# Nanobody swaps against a KaiB domain-containing protein

The target was a KaiB domain-containing protein from Hymenobacteraceae.

Target sequence, possibly a single domain: MHVFQLYINGHSPNSIEAVDTLLKICRENLNGNYQLDIIDIQKEPDKAEEAGIIAIPTLIRIAPTPVNRIIGALNVRSRVLAGLGIPSMHK

Starting nanobody, numbered sequentially: QVQLQESGGGLVQAGGSLRLSCAASGRTFNIVEIGWFRQAPGKEREFVATVRLSSGSIVYADFVKGRFTLSRDNAKNMVYLQMNSLKPEDTAVYYCGALYIRRSDKTIRYQTYWGQGTQVTVSS

The two are predicted to dock like this:
């Protein structure tokens, strides 16, 4: 099972788009076998600092190991697929 | 706290049709997407079709190619999958899956809840 944390700014258009894109990718490529936590940096500034969040949006894959990060451009499907380790070019 | 119950599976000859139903009950207003997934023997579960409840937007997997139609009845919290032109490779357990959103003061969690599944068997 895949476990993700997505750090966003809840009012940003880029953050809204990132959530929508990620949910579509997870449905199509992980077949519903995932958990996604959305963390708003305005509501959870200490958690964002602890995680070393330097840009919004940032996606962290907690599981499967190793832990992986995708920073920015989460509205770009190919970057998200590559960061998740899903071979997009062979489909 | 959401319950999903599928029905409508069975044995059908190739070229035939079946209609699957999924009844959602419990805390259904937290469902943001609902639809169908399937698992063939020895394979991983795969996406078939879903609808985003806020917009009514429907997405189908590429292999569907117009053979299946997803529809819903909002008043009854029912989702249907009309399957036409069935092939032996469509043989699988079909699961209703609902993407549930849980909101707290600090986080928003997305997680899929699953029904028990209904067997669809397509003979040649």
């Amino acid at each position: 099972m895949h476990v993700f944390q997505l750090y966003i700014n809840g009012h940003s258009p880029n953050s809204i788009e990132a959530v929508d894109t990620l949910l579509k990718i997870c449905r199509e490529n992980l077949n519903g076998n995932y958990q996604l936590d959305i963390i708003d940096i305005q509501k959870e500034p200490d958690k964002a600092e602890e995680a070393g969040i330097i840009a919004i949006p940032t996606l962290i894959r907690i599981a499967p190991t190793p832990v992986n990060r995708i920073i920015g451009a989460l509205n770009v499907r190919s970057r998200v697929l590559a960061g998740l380790g899903i071979p997009s070019m062979h489909k | 706290q959401v319950q999903l119950q599928e029905s409508g599976g069975g044995l059908v000859q190739a070229g035939g049709s079946l209609r699957l139903s999924c009844a959602a009950s419990g805390r259904t207003f937290n469902i943001v997407e609902i639809g169908w997934f399937r698992q063939a023997p020895g394979k991983e579960r795969e996406f078939v079709a879903t609808v985003r409840l806020s917009s009514g937007s429907i997405v189908y997997a590429d292999f569907v190619k117009g053979r299946f139609t997803l529809s819903r009845d909002n008043a009854k919290n029912m989702v249907y999958l009309q399957m036409n032109s069935l092939k032996p490779e469509d043989t699988a357990v079909y699961y209703c899956g609902a993407l549930y959103i849980r909101r707290s003061d600090k986080t928003i969690r997305y997680q899929t809840y699953w029904g028990q599944g209904t067997q669809v068997t397509v003979s040649s």

All structures and binding effects described here were computed, not measured.

## CDR3 along the target's strands

Swapping Gln111 to Gly in the nanobody's CDR3 was predicted to impair binding. The glutamine had only grazed target Tyr34 and Gln35, yet the glycine variant could not be placed with confidence. Glycine may have made the backbone too flexible beside binder Tyr110, which paired with a target strand. The starting sequence remained the working design.

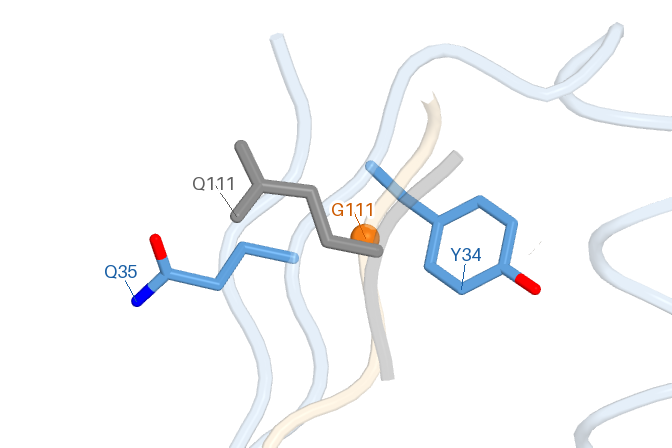
Gln111 to Gly near target Tyr34 and Gln35, with the old side chain gray, the new one orange and target residues blue. Here and below, any dashes link polar atoms that lie close in one sampled model; the description keeps to bonds found in a majority of the models.

Asp105 to Ser, also in CDR3, left predicted affinity about the same. Both side chains merely brushed target Lys43, suggesting that the charge contributed little. The swap was not kept.

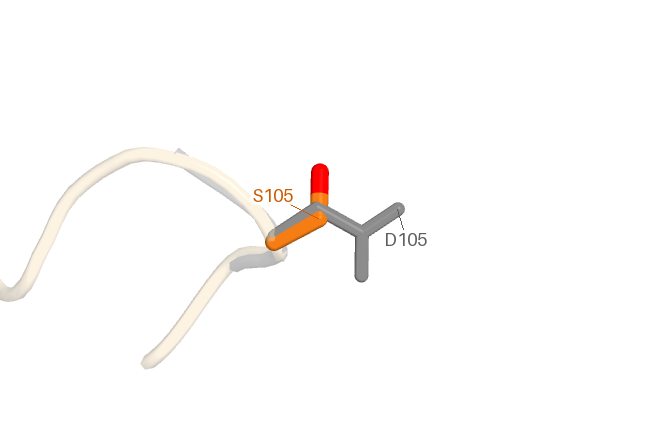
Asp105 to Ser, with no target residue close enough to draw.

Ile108 to Asp gave a predicted gain and entered the working design. Both residues lay against target Ile38 and made a backbone-to-backbone hydrogen bond with it. Elsewhere, binder Arg52 came close to target Arg27, a normally unfavorable meeting of like charges. The contacts did not explain the gain.

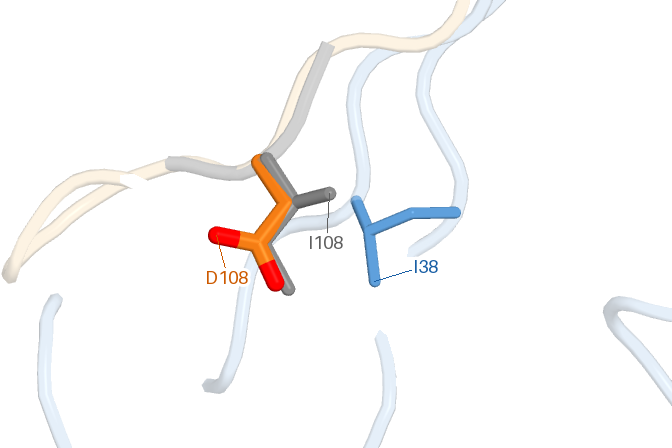
Ile108 to Asp beside target Ile38.

## CDR2 and the target helix

With Arg52 to Tyr in CDR2, the design was predicted to bind worse. Arginine had formed a salt bridge with target Asp20, whereas tyrosine rested on target Arg27 and hydrogen-bonded to it. Binder Thr107 also gained a hydrogen bond to target Glu44, while binder Tyr110 lost its packing against target Val19. The bulky ring may have shifted the wider interface. Arg52 stayed.

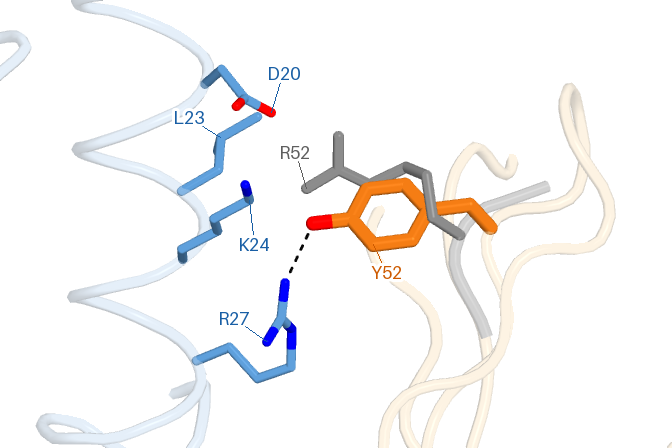
Arg52 to Tyr among target Asp20, Leu23, Lys24 and Arg27.

## CDR3 between helix and strand

Tyr110 to Arg caused a large predicted loss and was dropped. The tyrosine had nestled among target Val19, Leu23, Leu36 and Ile38, with a main-chain hydrogen bond to Leu36. With arginine, no reliable binding arrangement emerged. A flexible, charged side chain was probably a poor substitute for a ring on this hydrophobic patch.

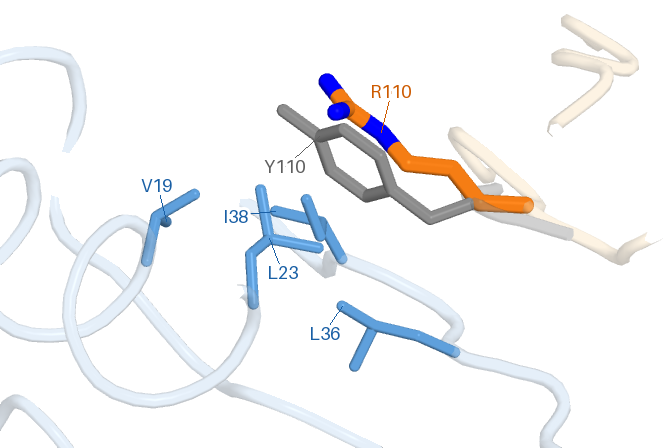
Tyr110 to Arg against target Val19, Leu23, Leu36 and Ile38.

Combining Tyr110 to Asn with Gln111 to Tyr was predicted to diminish binding sharply, and neither swap was retained. The modelled complex was too uncertain to assign new contacts. Small, polar asparagine would be unlikely to cover the hydrophobic patch as the ring had, although the effects of the two swaps could not be separated.

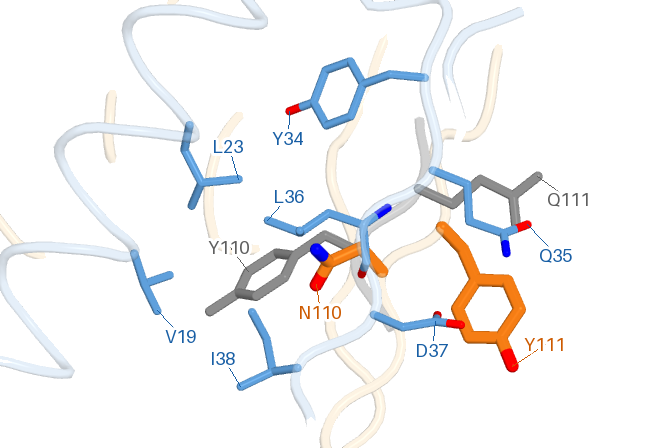
Tyr110 to Asn and Gln111 to Tyr, laid onto the earlier design's pose, with target Val19, Leu23 and Tyr34 through Ile38.

## CDR3 around target Asp37 and Glu44

Thr107 to Phe was predicted to improve binding. Like threonine, phenylalanine leaned on target Asp37, while neighboring binder Asp108 stopped packing against target Ile38. The broader ring may have covered the strand more fully, though it gained no new contact partner. Phe107 joined Asp108 in the working design.

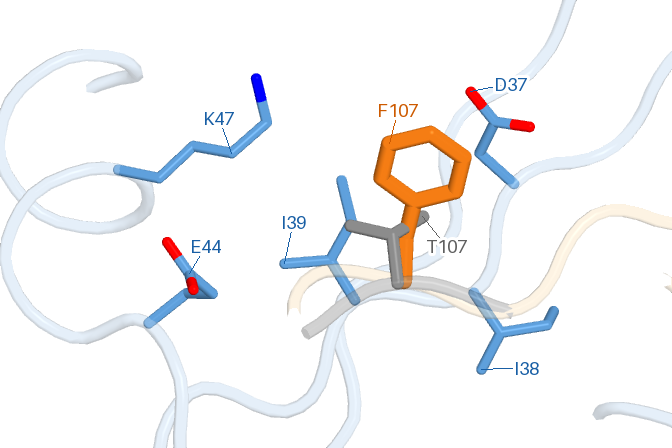
Thr107 to Phe with target Asp37, Ile38, Ile39, Glu44 and Lys47.

Leu99 to Ala and Lys106 to His together produced a large predicted gain. Leucine had skimmed target Leu23 and Tyr34, and alanine kept only the faint Tyr34 contact. Histidine preserved lysine's packing against target Glu44 and added a hydrogen bond to it. Binder Phe47, in the framework, also settled against target Glu28. The new bond or a closer fit around the smaller alanine could have helped, but neither swap was tested alone. Both were carried forward.

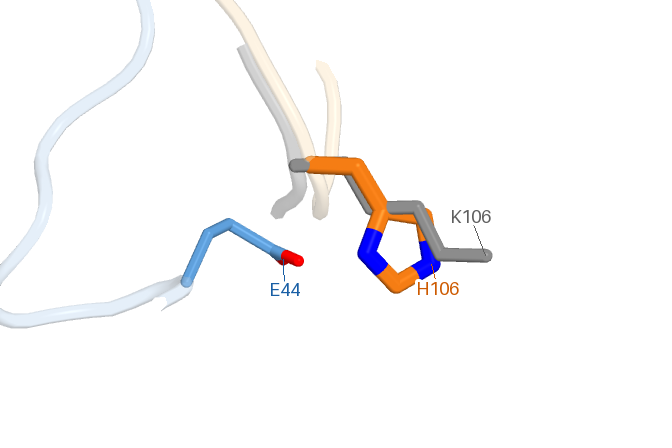
Lys106 to His beside target Glu44.

## CDR2 at target Arg27

Predicted affinity decreased with Thr50 to Trp. Both residues sat against target Arg27, so the contacts offered no clear cause. Tryptophan may have been too bulky next to this arginine, which binder Glu33 and Phe47 also engaged. The working design kept Thr50.

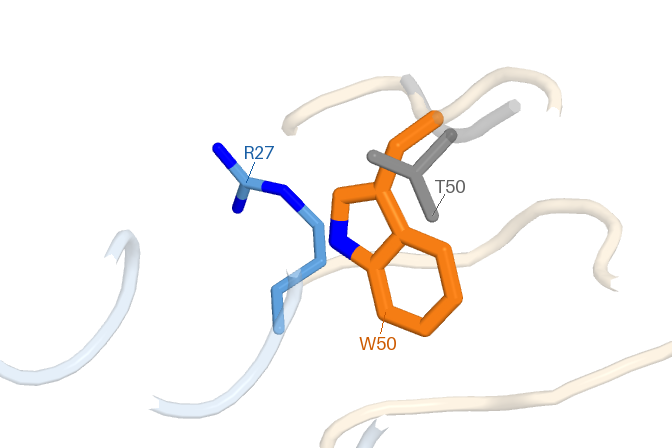
Thr50 to Trp beside target Arg27.

## The CDR3 strand pairing and its flanks

A design carrying Asp108 to Tyr and Arg109 to His was predicted to bind far worse and was set aside. Asp108 had paired its backbone with target Ile38, and Arg109 had lain along target Gln35 while forming a salt bridge with Asp37. The variant's position on the target was uncertain. Losing the arginine's contacts was a plausible cause, but either swap could have contributed.

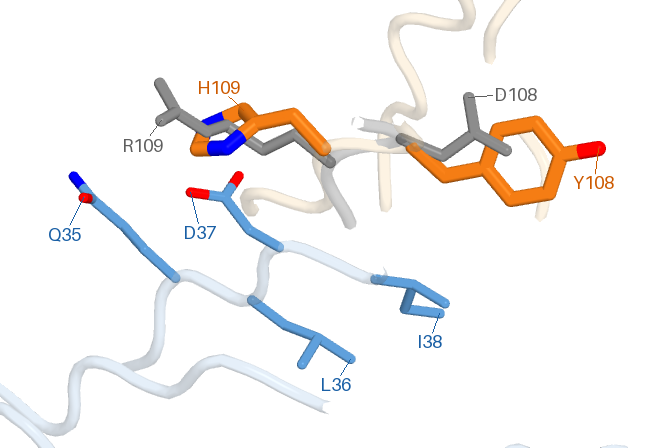
Asp108 to Tyr and Arg109 to His along target Gln35, Leu36, Asp37 and Ile38.

Arg109 to Gln, made alone, brought a predicted loss. Glutamine still packed against target Gln35, but the salt bridge with target Asp37 became a hydrogen bond. A neutral amide apparently replaced only part of what arginine supplied, and Arg109 stayed.

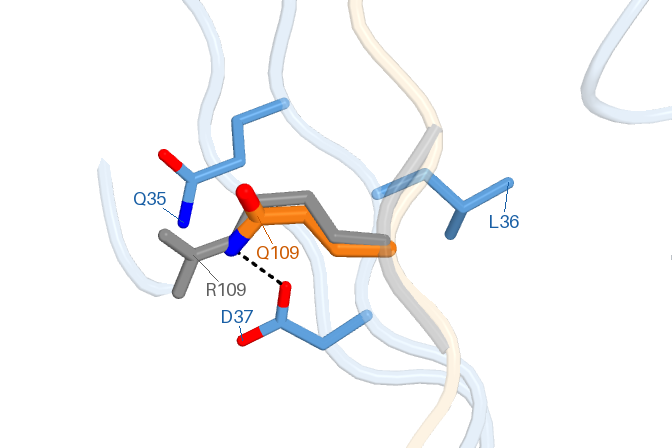
Arg109 to Gln with target Gln35, Leu36 and Asp37.

Asp105 to Glu made no appreciable difference to predicted binding and was not adopted. Either acid had only a glancing contact with target Glu44. Together with the serine result, this suggested a tolerant position at the rim of the interface.

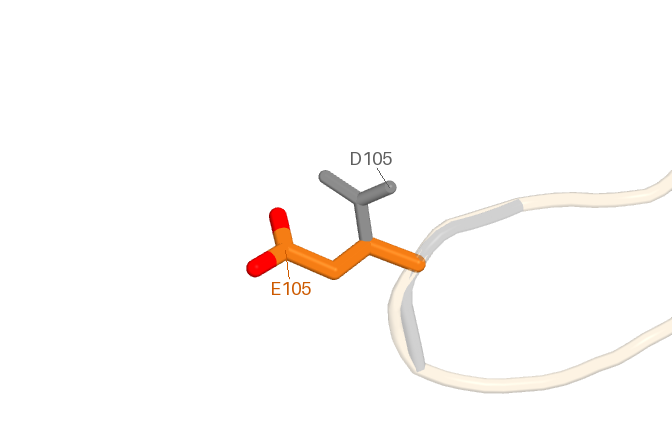
Asp105 to Glu, with no target residue near enough to be shown.

Asp108 to Thr was predicted to impair binding. Threonine kept the backbone hydrogen bond to target Ile38 and restored packing against it, so lost contacts could not account for the result. Aspartate, which was retained, had now outperformed both isoleucine and threonine, perhaps because of its charge or because it does not branch next to the backbone.

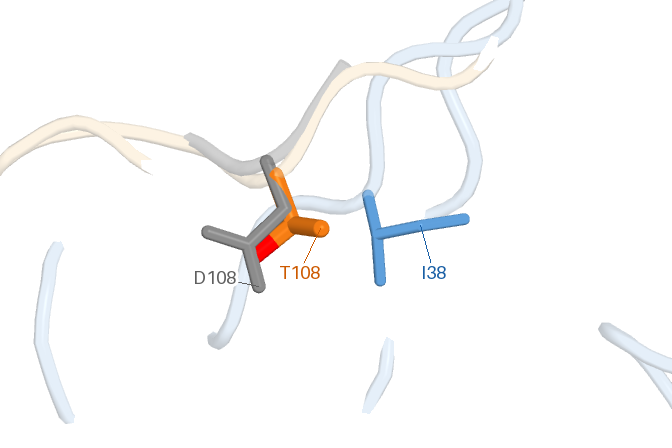
Asp108 to Thr beside target Ile38.

Thr112 to Asp led to a steep decrease in predicted affinity. Threonine had fitted against Gly32 in a target loop and hydrogen-bonded to its backbone, whereas the variant yielded no dependable model of the complex. Aspartate normally cannot donate a side-chain hydrogen bond, and its charge may have been poorly tolerated so near the target's backbone. The swap was discarded.

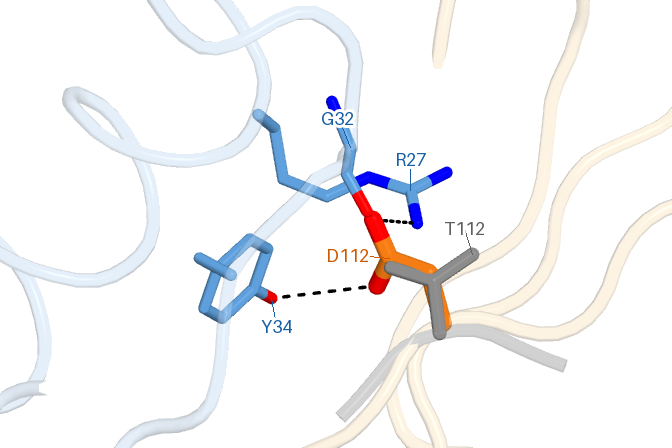
Thr112 to Asp with target Arg27, Gly32 and Tyr34.

## Contacts with the target's acidic residues

After Arg52 to Val, predicted binding was essentially unchanged. The salt bridge with target Asp20 disappeared, and valine scarcely reached target Arg27. The bridge therefore seemed dispensable, and the earlier loss with tyrosine more likely came from accommodating its ring. The working design kept Arg52.

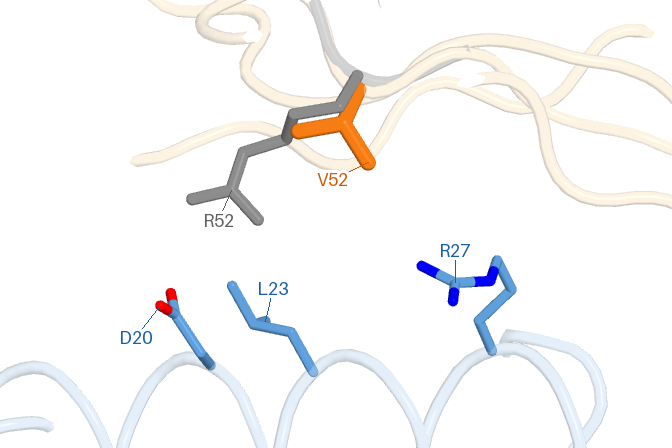
Arg52 to Val near target Asp20, Leu23 and Arg27.

Arg109 to Lys was predicted to diminish binding greatly and was not kept. Lysine preserved the salt bridge with target Asp37 but lost the packing against target Gln35. Glutamine had kept that packing and suffered less, suggesting that arginine's broad, flat end mattered beyond its charge.

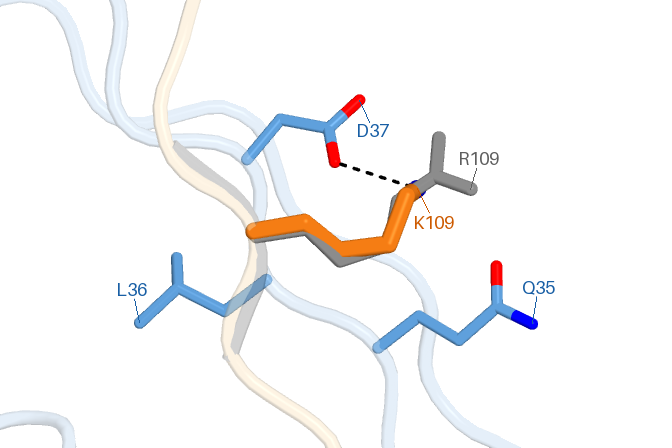
Arg109 to Lys with target Gln35, Leu36 and Asp37.

Pairing His106 to Tyr with Gln111 to Leu gave a large predicted loss. Tyrosine only grazed target Glu44, giving up histidine's hydrogen bond and packing. Leucine, like glutamine, hardly met target Tyr34. The contacts pointed toward position 106, but the paired design could not establish that, and neither swap was retained.

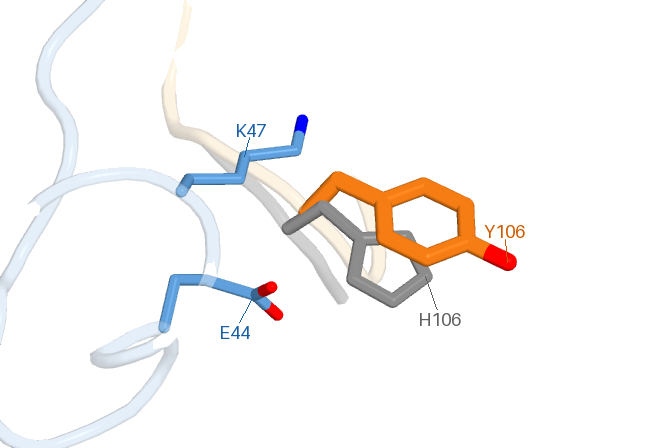
His106 to Tyr near target Glu44 and Lys47.

## The whole interface

The best design combined Leu99 to Ala, Lys106 to His, Thr107 to Phe and Ile108 to Asp, all in CDR3. It was predicted to bind far better than the starting nanobody, and its interface was modelled with confidence.

Final sequence: QVQLQESGGGLVQAGGSLRLSCAASGRTFNIVEIGWFRQAPGKEREFVATVRLSSGSIVYADFVKGRFTLSRDNAKNMVYLQMNSLKPEDTAVYYCGAAYIRRSDHFDRYQTYWGQGTQVTVSS

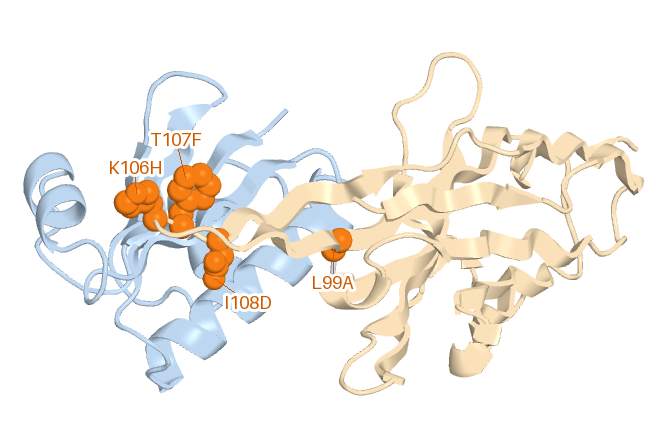
The final complex, with the target pale blue, the binder pale orange and side chains that differ from the start as orange spheres.

The predictions favored a CDR3 that paired its backbone with target Ile38 and Leu36 through binder positions 108 and 110. Along this stretch, they favored aspartate at 108, arginine at 109 to engage both target Gln35 and Asp37, and tyrosine at 110 to cover the hydrophobic patch. On the flanks, they preferred an aromatic ring at 107 over target Asp37 and a small, neutral hydrogen-bonding residue, threonine, at 112 against target Gly32. Histidine at 106, bonded to target Glu44, was favored in combination with a small residue at 99.

Binder Glu33 formed a salt bridge with target Arg27, and framework residues Phe37, Arg45, Phe47 and Trp114 held the target's Asn31–Gly32 loop, but none of these was varied. Binder position 105 tolerated serine or glutamate, and 52 tolerated valine. The predictions argued against bulky aromatics at 50 or 52, glycine at 111, a negative charge at 112, giving up the ring at 110, and replacing Arg109, even with lysine.